The target was the addiction module toxin RelE from Desulfovibrionaceae.

Target sequence: MNKVDWERPLTEDEKEFLEHMIEGLPNYIARQRVHIFLGGWFEGKTLANADLNGDGPRSMIKGGRRVLYETRDLVEWAIRYFGIKRIENKLLFVRARAA

Starting antibody Fv, numbered sequentially along each chain: VH: QVQLVQSGAEVKKPGASVKVSCKAFGYTSADYSDHWVRQAPGQGLEWVGWIKGPDGRTNYAQKFQGRVTMTRDTSISTAYMELSRLRSDDTAVYYCARSDYDPLTQRLSVYWGQGTMVTVSS VL: DIQMTQSPSSVSASVGDRVTIACRASQSVFGQLNWYQQRPGKAPQLLIYAASFLHSGVPSRFSGSGSGTDFTLTINSLQPEDFATYYCQQLFGSSFTFGGGTKLEIK

A model of the two together, with the target as the first chain:
Amino acid sequence: MNKVDWERPLTEDEKEFLEHMIEGLPNYIARQRVHIFLGGWFEGKTLANADLNGDGPRSMIKGGRRVLYETRDLVEWAIRYFGIKRIENKLLFVRARAA
Amino acid sequence: QVQLVQSGAEVKKPGASVKVSCKAFGYTSADYSDHWVRQAPGQGLEWVGWIKGPDGRTNYAQKFQGRVTMTRDTSISTAYMELSRLRSDDTAVYYCARSDYDPLTQRLSVYWGQGTMVTVSS
Amino acid sequence: DIQMTQSPSSVSASVGDRVTIACRASQSVFGQLNWYQQRPGKAPQLLIYAASFLHSGVPSRFSGSGSGTDFTLTINSLQPEDFATYYCQQLFGSSFTFGGGTKLEIK
Repeated sequence: MNKVDWERPLTEDEKEFLEHMIEGLPNYIARQRVHIFLGGWFEGKTLANADLNGDGPRSMIKGGRRVLYETRDLVEWAIRYFGIKRIENKLLFVRARAA
Repeated sequence: QVQLVQSGAEVKKPGASVKVSCKAFGYTSADYSDHWVRQAPGQGLEWVGWIKGPDGRTNYAQKFQGRVTMTRDTSISTAYMELSRLRSDDTAVYYCARSDYDPLTQRLSVYWGQGTMVTVSS
Repeated sequence: DIQMTQSPSSVSASVGDRVTIACRASQSVFGQLNWYQQRPGKAPQLLIYAASFLHSGVPSRFSGSGSGTDFTLTINSLQPEDFATYYCQQLFGSSFTFGGGTKLEIK
């Protein structure tokens, strides 16, 4: 799936995951630091390609060559883009799809 | 730089309450968080809870739920932790810590108070 | 709450040695892990945030690695000031638990 449906309401599991993920993160994350803060579950290239295809996070701040995302929008994007599932009462990202 | 200065040591009886203050000096971003961490004598660090950002949302470790309240008075740059129904195993040094991400570099800084010894004894 | 298990609980080493300290989370905390150093009688100080990012002013002999559940702190070429207790802390979810600590002692 290459389209994020922002009109779809998040499930209760997705809301829980979102809130838990963002609590300990800065409010903004630079594109080049996504792999550091989000445990390497996707690379900045995946995110940049999604942005180019109009399928990235809803908010983005550009300053020169830097791209910053609002962390809530970035994590929500990742939830919608990759999906999550509950395994053994723990929430996990589904594997990234092949480009 | 930020300096955090905590209120002085306290001696309390079981069943009482204690309120520890933590006054901040210096500049931080508008979106800092204040944590409270305790350390019983000879023991490790234990996270008690935090008060986050300008809206002051709180989260507490489950073992303190219902006994701890964390507040701020931003007009005097001071955070508070109040712990009620004290028990002897609440005897510890209580630290405040302020975490602050630089909005440009995204580097984390964590500033610690000097600690407040709270002793609970009959 | 997410449980954090540090190993070893203590280690004896000499100046100049390399030491590795492990931290395991009971569930994925992704990259949301900090390391702290605490010298006796002092408040803790941040060493590493986001698993591998050195705090400003921390010597480059310190490094962190890992993601998910398994993390390590490595200290290369120990110095006398490095003999302290080290703690990991996870920052995922609503409760930010510490590991039990690792005491690094001079041999």

Every structure and outcome here came from comparing computer predictions, and none was measured.

## Mutant 1: heavy-chain D31→S and L104→V

In the starting design, which served as the reference, heavy-chain D31 hydrogen-bonded to target N27, and the backbone of heavy-chain L104 to target R66. With D31→S and L104→V applied, predicted binding was reduced. The mutant could not be placed reliably on the target, so neither replacement could be singled out, and the reference stood.

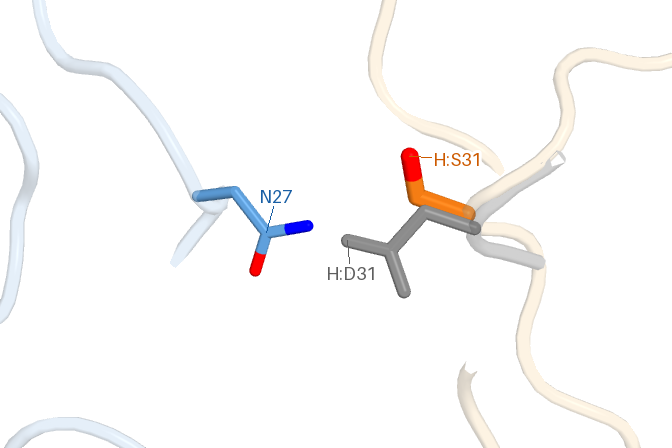
Heavy-chain D31→S beside target N27, with the old side chain gray, the new one orange and the target's residues blue. The close-ups each come from a single predicted structure, whose polar contacts are dashed; the description keeps to bonds found in a majority of the models.

## Mutant 2: heavy-chain Y101→I and light-chain F96→R

Heavy-chain Y101 lay against target P26 and F37, and light-chain F96 against target E23. Together, Y101→I and F96→R made for an essentially unchanged binder in the prediction, and neither was kept. Isoleucine retained the tyrosine's partners, while arginine only grazed target G24 and formed no salt bridge with E23. The whole antibody also shifted, so the tie said little about either position alone.

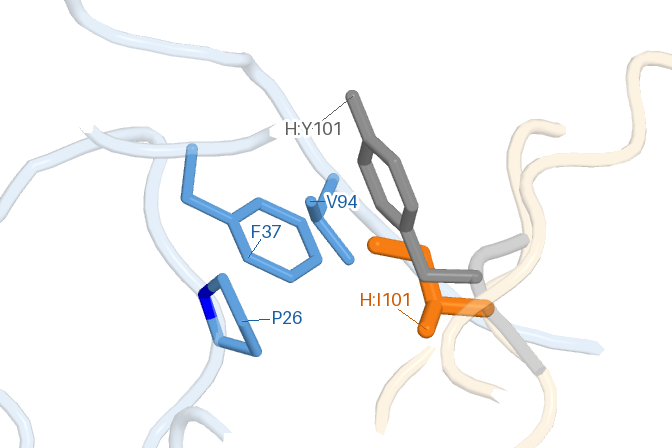
Heavy-chain Y101→I near target P26 and F37, with the old binder laid onto the new pose.

## Mutant 3: heavy-chain Y101→W

Heavy-chain Y101→W put a larger aromatic ring at the CDR-H3 position facing target P26 and F37. Benchmarked against the reference, this mutant ranked far higher for predicted binding and took its place. Tryptophan held the existing contacts and also reached target L25. Its fused rings probably covered more of this hydrophobic patch, shielding it from water.

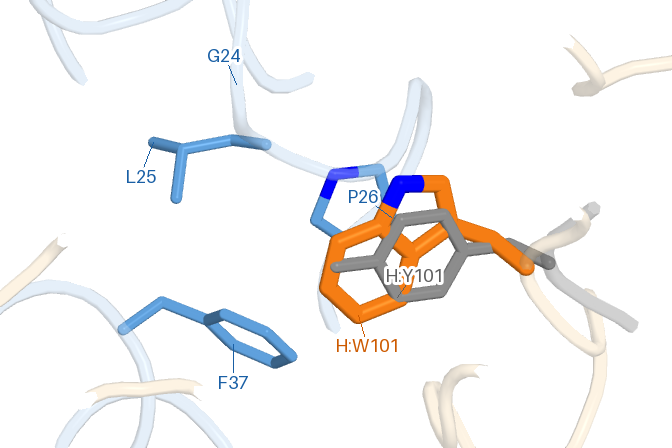
Heavy-chain Y101→W with target G24, L25, P26 and F37.

## Mutant 4: light-chain F53→W and F92→R

Light-chain F53 touched target I36, while light-chain F92 sat against the helical target residues F17, H20 and M21. When F53→W and F92→R went ahead, the reference remained by far the better predicted binder. No dependable pose emerged. Burying a charge against a largely nonpolar surface may have been costly, although the bulkier tryptophan could also have contributed.

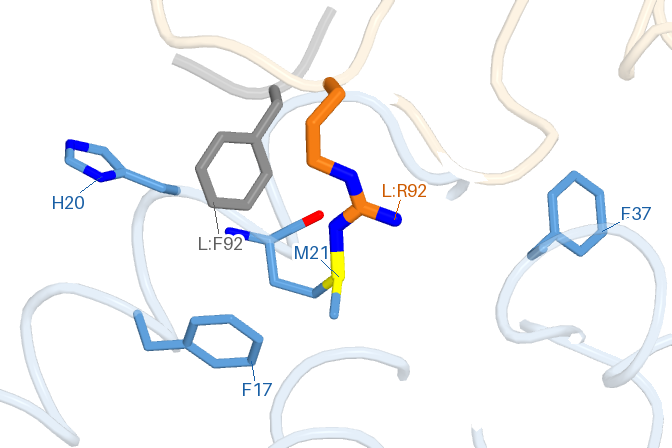
Light-chain F92→R with target F17, H20, M21 and F37.

## Mutant 5: heavy-chain P103→V and light-chain G31→V

Heavy-chain P103 only brushed target L68, and light-chain G31 had no consistent partner. Once P103→V and G31→V were made, binding was predicted to be better, and both entered the reference. Heavy-chain V103 remained marginal, but light-chain V31 now rested on target F37. Elsewhere, heavy-chain K52 gained a salt bridge to target E23, and heavy-chain Q106 a hydrogen bond to the backbone of target Y28. Adding a nonpolar side chain where glycine had none plausibly helped, though neither replacement was tested alone.

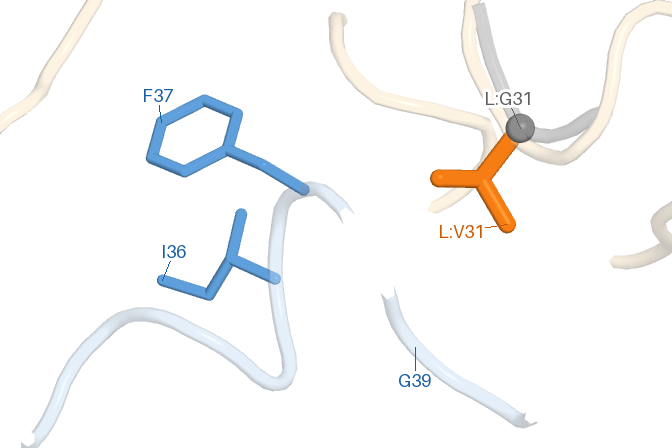
Light-chain G31→V with target I36, F37 and G39.

## Mutant 6: heavy-chain R57→K

Heavy-chain R57, in CDR-H2, formed a salt bridge with target E23. With R57→K applied, modelled binding was reduced, and arginine stayed. Lysine paired with both target E19 and E23, and light-chain G93 gained a backbone hydrogen bond to target H20, but heavy-chain K52 lost its bond to the E23 backbone. The geometry around E23 may therefore have mattered beyond charge alone.

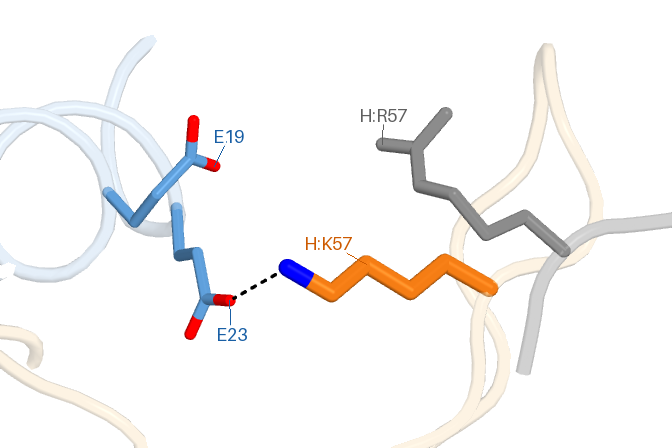
Heavy-chain R57→K with target E19 and E23.

## Mutant 7: heavy-chain P54→N and Q106→D

Heavy-chain P54 made no lasting contact, whereas heavy-chain Q106 hydrogen-bonded to the target backbone at Y28 and A30 and lay against I29, R33 and F37. Against the target, P54→N with Q106→D made for a much worse predicted binder, with no trustworthy pose. Aspartate is shorter than glutamine and lacks its hydrogen-bond donor, so it may have failed to engage that strand. An effect of P54→N could not be excluded.

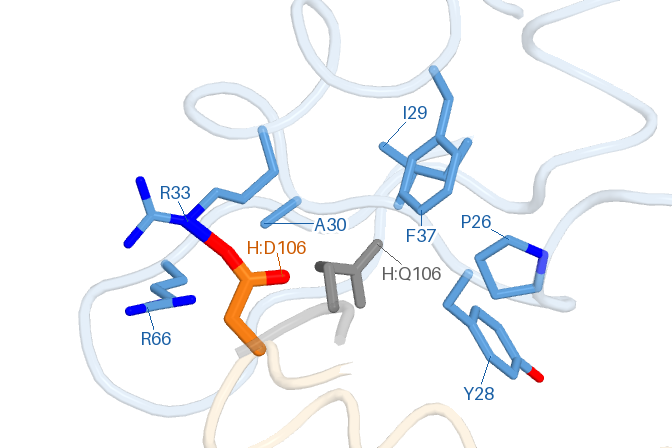
Heavy-chain Q106→D among target residues including Y28, I29, A30, R33 and F37.

## Mutant 8: light-chain F30→M and F96→K

Light-chain F30 nestled among target F17, M21 and W41, and light-chain F96 covered target E23 and G24. Compared with the reference, the mutant carrying F30→M and F96→K ranked far lower for predicted binding. Methionine met target M21, L38, W41 and F93 but lost F17, and lysine scarcely reached E23. Heavy-chain K52 and R57 lost their salt bridges to target E23, and light-chain Q32 its bond to the target M21 backbone. One or both rings may have helped hold these polar contacts in place.

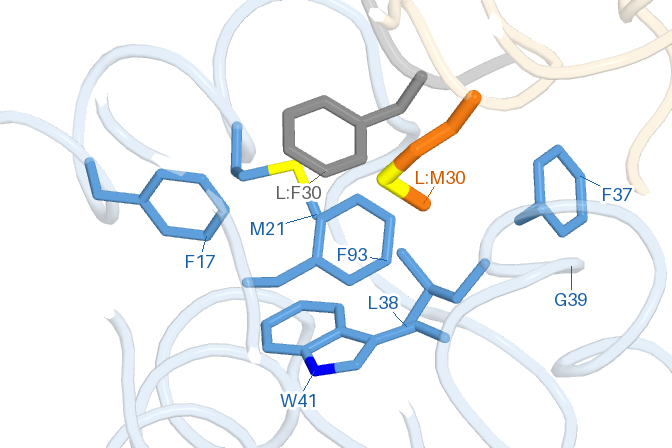
Light-chain F30→M among target residues including F17, M21, L38, W41 and F93.

## Mutant 9: heavy-chain D31→S

In the reference, heavy-chain D31 touched target P26 and hydrogen-bonded to both the side chain and backbone of target N27. When D31→S went ahead by itself, the reference was left as much the stronger binder in the prediction. Serine made only glancing contact with N27. It probably lacked the reach and the paired acceptor oxygens of aspartate, which could also account for mutant 1.

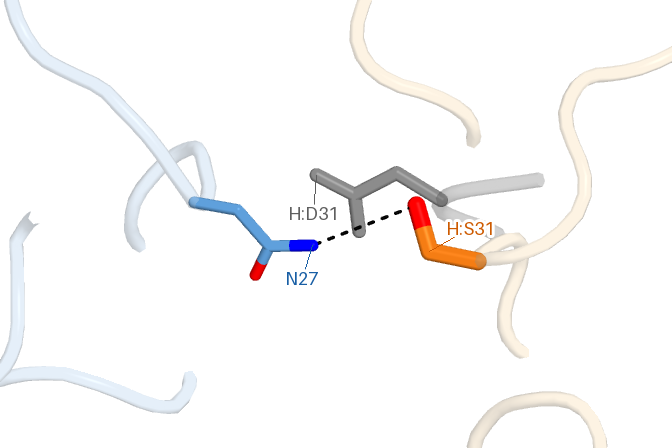
Heavy-chain D31→S beside target N27, with the old binder laid onto the new pose.

## Mutant 10: heavy-chain W101→I and light-chain F92→L

Heavy-chain W101 covered target L25, P26 and F37, and light-chain F92 covered target F17, H20 and M21. Once W101→I and F92→L were made, binding was expected to be far poorer. No reliable complex was obtained. Both positions stayed hydrophobic, so lost size or ring shape was a plausible cause, though the cost could not be divided between them.

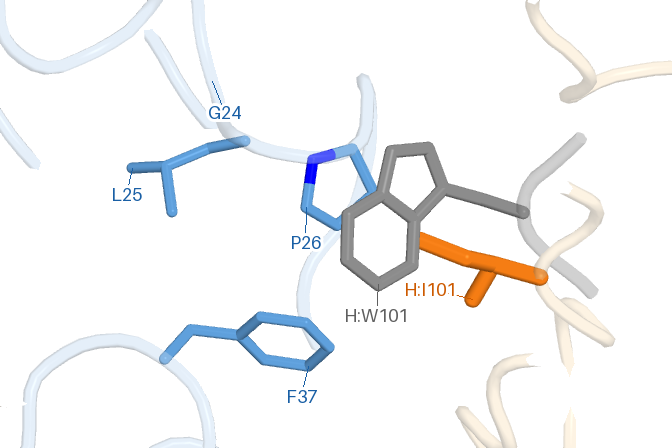
Heavy-chain W101→I with target G24, L25, P26 and F37.

## Mutant 11: heavy-chain Q106→L and light-chain F53→V

Heavy-chain Q106 bonded to the target backbone at Y28 and A30, and light-chain F53 leaned on target I36. With Q106→L and F53→V applied, computed binding was reduced, and the pair was dropped. Leucine fitted against target Y28, I29, A30 and F37 without hydrogen bonds, while valine hardly reached I36. Nonpolar contact probably could not substitute for the glutamine amide, although this mutant did not separate the replacements.

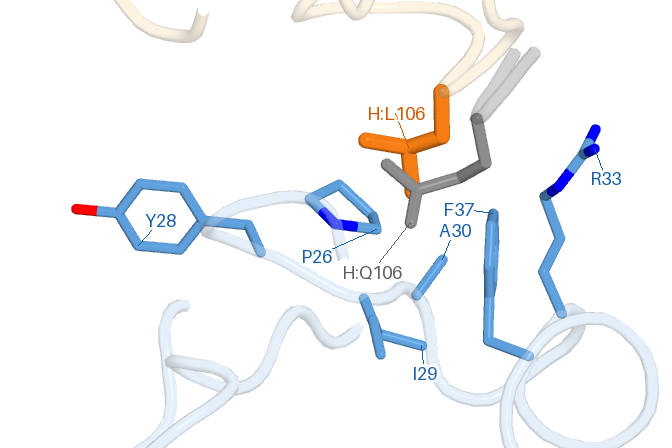
Heavy-chain Q106→L among target residues including Y28, I29, A30 and F37.

## Mutant 12: light-chain S28→K and F30→R

In CDR-L1, light-chain S28 skimmed target L92, and light-chain F30 contacted target F17, M21 and W41. Together, S28→K and F30→R made for a far worse predicted binder, whose position on the target was uncertain. Arginine probably suited that hydrophobic cluster poorly, since burying its charge means giving up water, but the added lysine may have played a part.

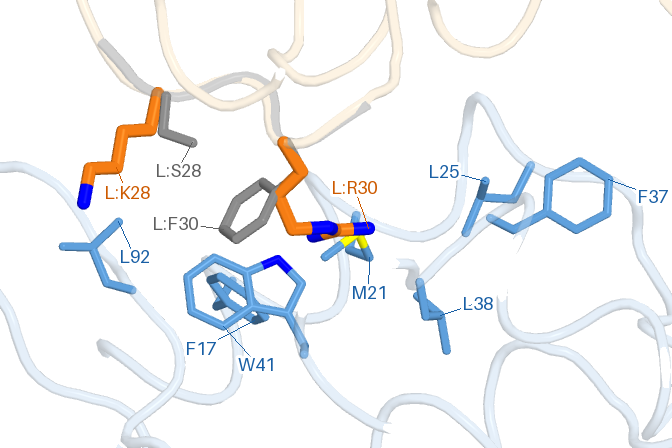
Light-chain F30→R and S28→K near target F17, M21, W41 and L92, with the mutant laid onto the earlier design's pose.

## Mutant 13: light-chain L91→I and F96→A

Light-chain L91 lightly touched target H20 and G24, and light-chain F96 lay over target E23 and G24. Set against the reference, the mutant with L91→I and F96→A ranked far lower for modelled binding. Isoleucine settled against G24, but alanine had no steady partner, and light-chain F92 lost target F17. New backbone hydrogen bonds, from heavy-chain Q106 to target R33 and light-chain G93 to target H20, did not compensate. Removing the ring may have left a gap, or the branched isoleucine may have disturbed CDR-L3.

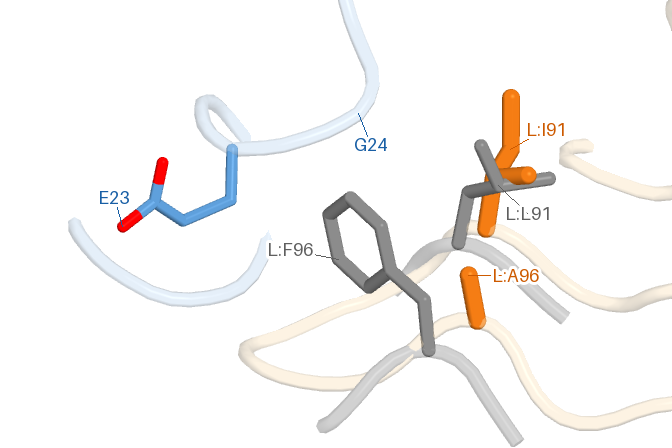
Light-chain L91→I and F96→A with target E23 and G24.

## Mutant 14: heavy-chain D31→F and light-chain Q32→N

Heavy-chain D31 hydrogen-bonded to target N27, while light-chain Q32 bonded to the target M21 backbone and touched L25. When D31→F and Q32→N went ahead, the reference stayed well in front as a predicted binder. Phenylalanine rested on N27 without bonding, and the shorter asparagine only grazed target M21, L25 and F37. Losing these hydrogen bonds probably outweighed a new one between the heavy-chain L104 backbone and target R66.

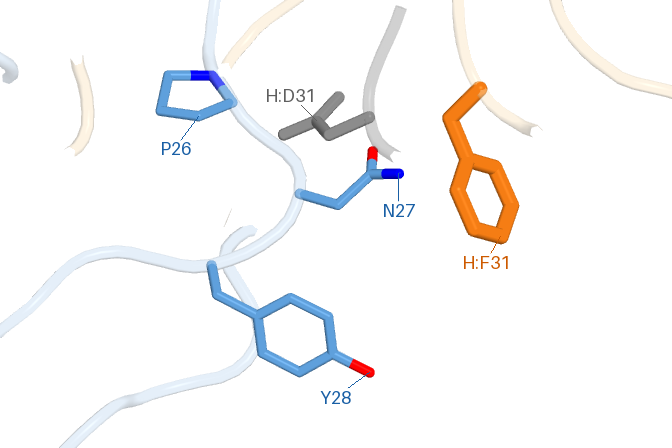
Heavy-chain D31→F with target P26, N27 and Y28.

## Mutant 15: light-chain Q27→Y and F53→V

Light-chain Q27 contacted target K90, and light-chain F53 contacted target I36. Once Q27→Y and F53→V were made, binding was predicted to be better, and this mutant became the reference. Tyrosine spread along the target loop at K90, L91 and L92, while valine only brushed target R33 and I36. Light-chain Y49 gained contact with target F37, and heavy-chain Q106 with target P26 and Y28. Hydrogen bonds from that glutamine to Y28 and from light-chain S26 to target K90 were lost. The broader loop coverage seemed the likeliest benefit, but valine may have contributed.

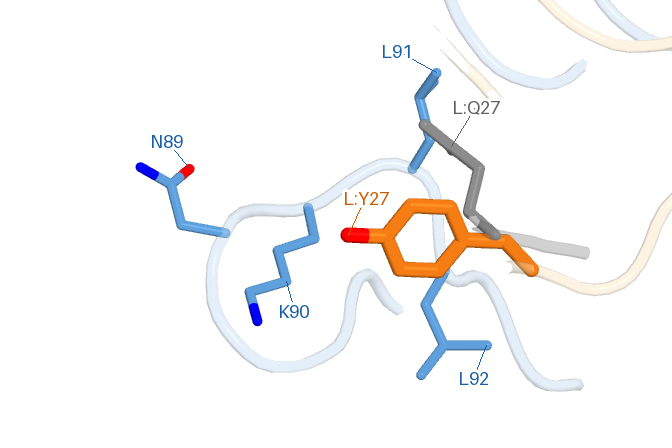
Light-chain Q27→Y with target N89, K90, L91 and L92.

## Mutant 16: heavy-chain Q106→Y

Heavy-chain Q106 now sat among target P26, Y28, I29, A30 and F37, still bonded to the A30 backbone. With Q106→Y applied, predicted binding fell sharply. Tyrosine lay against target A30, R33 and L68 instead, without the A30 bond. Its backbone and light-chain Y49 bonded to R33, but heavy-chain T105 no longer did. Heavy-chain K52 also lost its salt bridge to target E23, and light-chain F30 its contact with target W41. The ring was probably too bulky for the glutamine's niche.

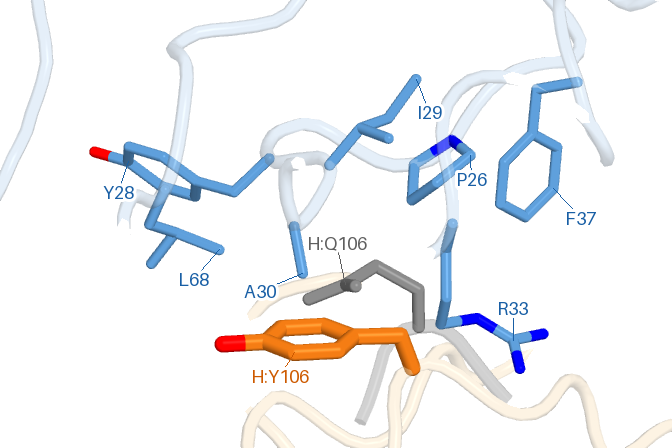
Heavy-chain Q106→Y among target residues including Y28, A30, R33 and L68.

## Mutant 17: light-chain Q32→L and G93→A

Light-chain Q32 bonded to the target M21 backbone and touched L25, while light-chain G93 just reached target H20. Against the target, Q32→L with G93→A made for a comparable predicted binder, so the reference was retained. Leucine lay against M21 and L25, and alanine skimmed target H20, E23 and L91. Nonpolar contact may have offset the lost hydrogen bond, a trade that asparagine had not offered.

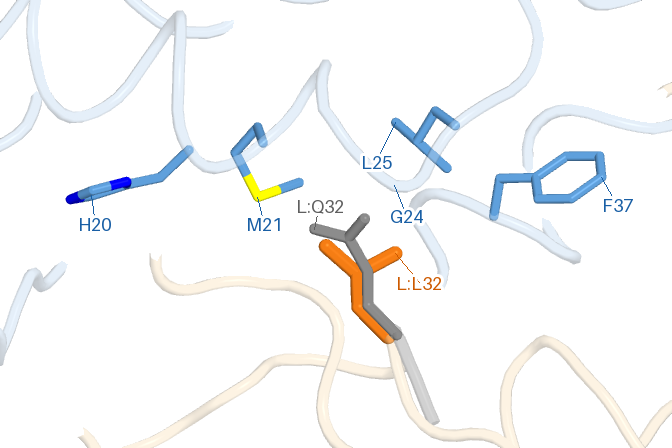
Light-chain Q32→L with target H20, M21, G24, L25 and F37.

## What the predictions favored

The best design was mutant 15, which ranked far above the start for predicted binding. It carried heavy-chain Y101→W and P103→V with light-chain Q27→Y, G31→V and F53→V.

Final sequence: VH: QVQLVQSGAEVKKPGASVKVSCKAFGYTSADYSDHWVRQAPGQGLEWVGWIKGPDGRTNYAQKFQGRVTMTRDTSISTAYMELSRLRSDDTAVYYCARSDWDVLTQRLSVYWGQGTMVTVSS VL: DIQMTQSPSSVSASVGDRVTIACRASYSVFVQLNWYQQRPGKAPQLLIYAASVLHSGVPSRFSGSGSGTDFTLTINSLQPEDFATYYCQQLFGSSFTFGGGTKLEIK

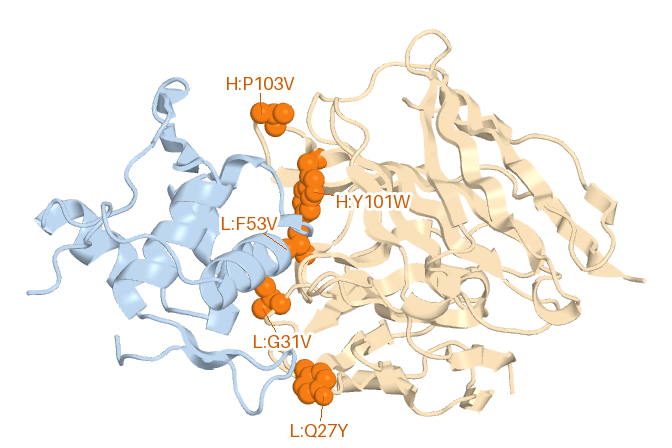
The whole final complex, with the target pale blue, the binder pale orange and the side chains that differ from the start as orange spheres.

The predictions favored broad aromatic side chains over the target's nonpolar surfaces. The clearest case was tryptophan at heavy-chain 101, against target L25, P26 and F37. Evidence from paired replacements also supported phenylalanine at light-chain 30 and 92 around target F17 and M21, valine at light-chain 31 beside target F37, and tyrosine at light-chain 27 along target K90 to L92. Phenylalanine was the safer choice at light-chain 96, although arginine appeared there in a tied mutant with a shifted pose.

The favored polar contacts appeared to depend on length and shape: heavy-chain D31 at target N27, heavy-chain Q106 at the target A30 backbone, and heavy-chain K52 and R57 around target E23. There was more latitude at light-chain 53, which did not need a ring, and at light-chain 32, where leucine was tolerated in a paired replacement.

The predictions argued against placing charges at light-chain 30 or 92, shrinking the central aromatic side chains, or replacing heavy-chain D31 or Q106 with residues unable to reproduce their hydrogen bonds. Even heavy-chain R57→K, which preserved the charge, lowered predicted binding.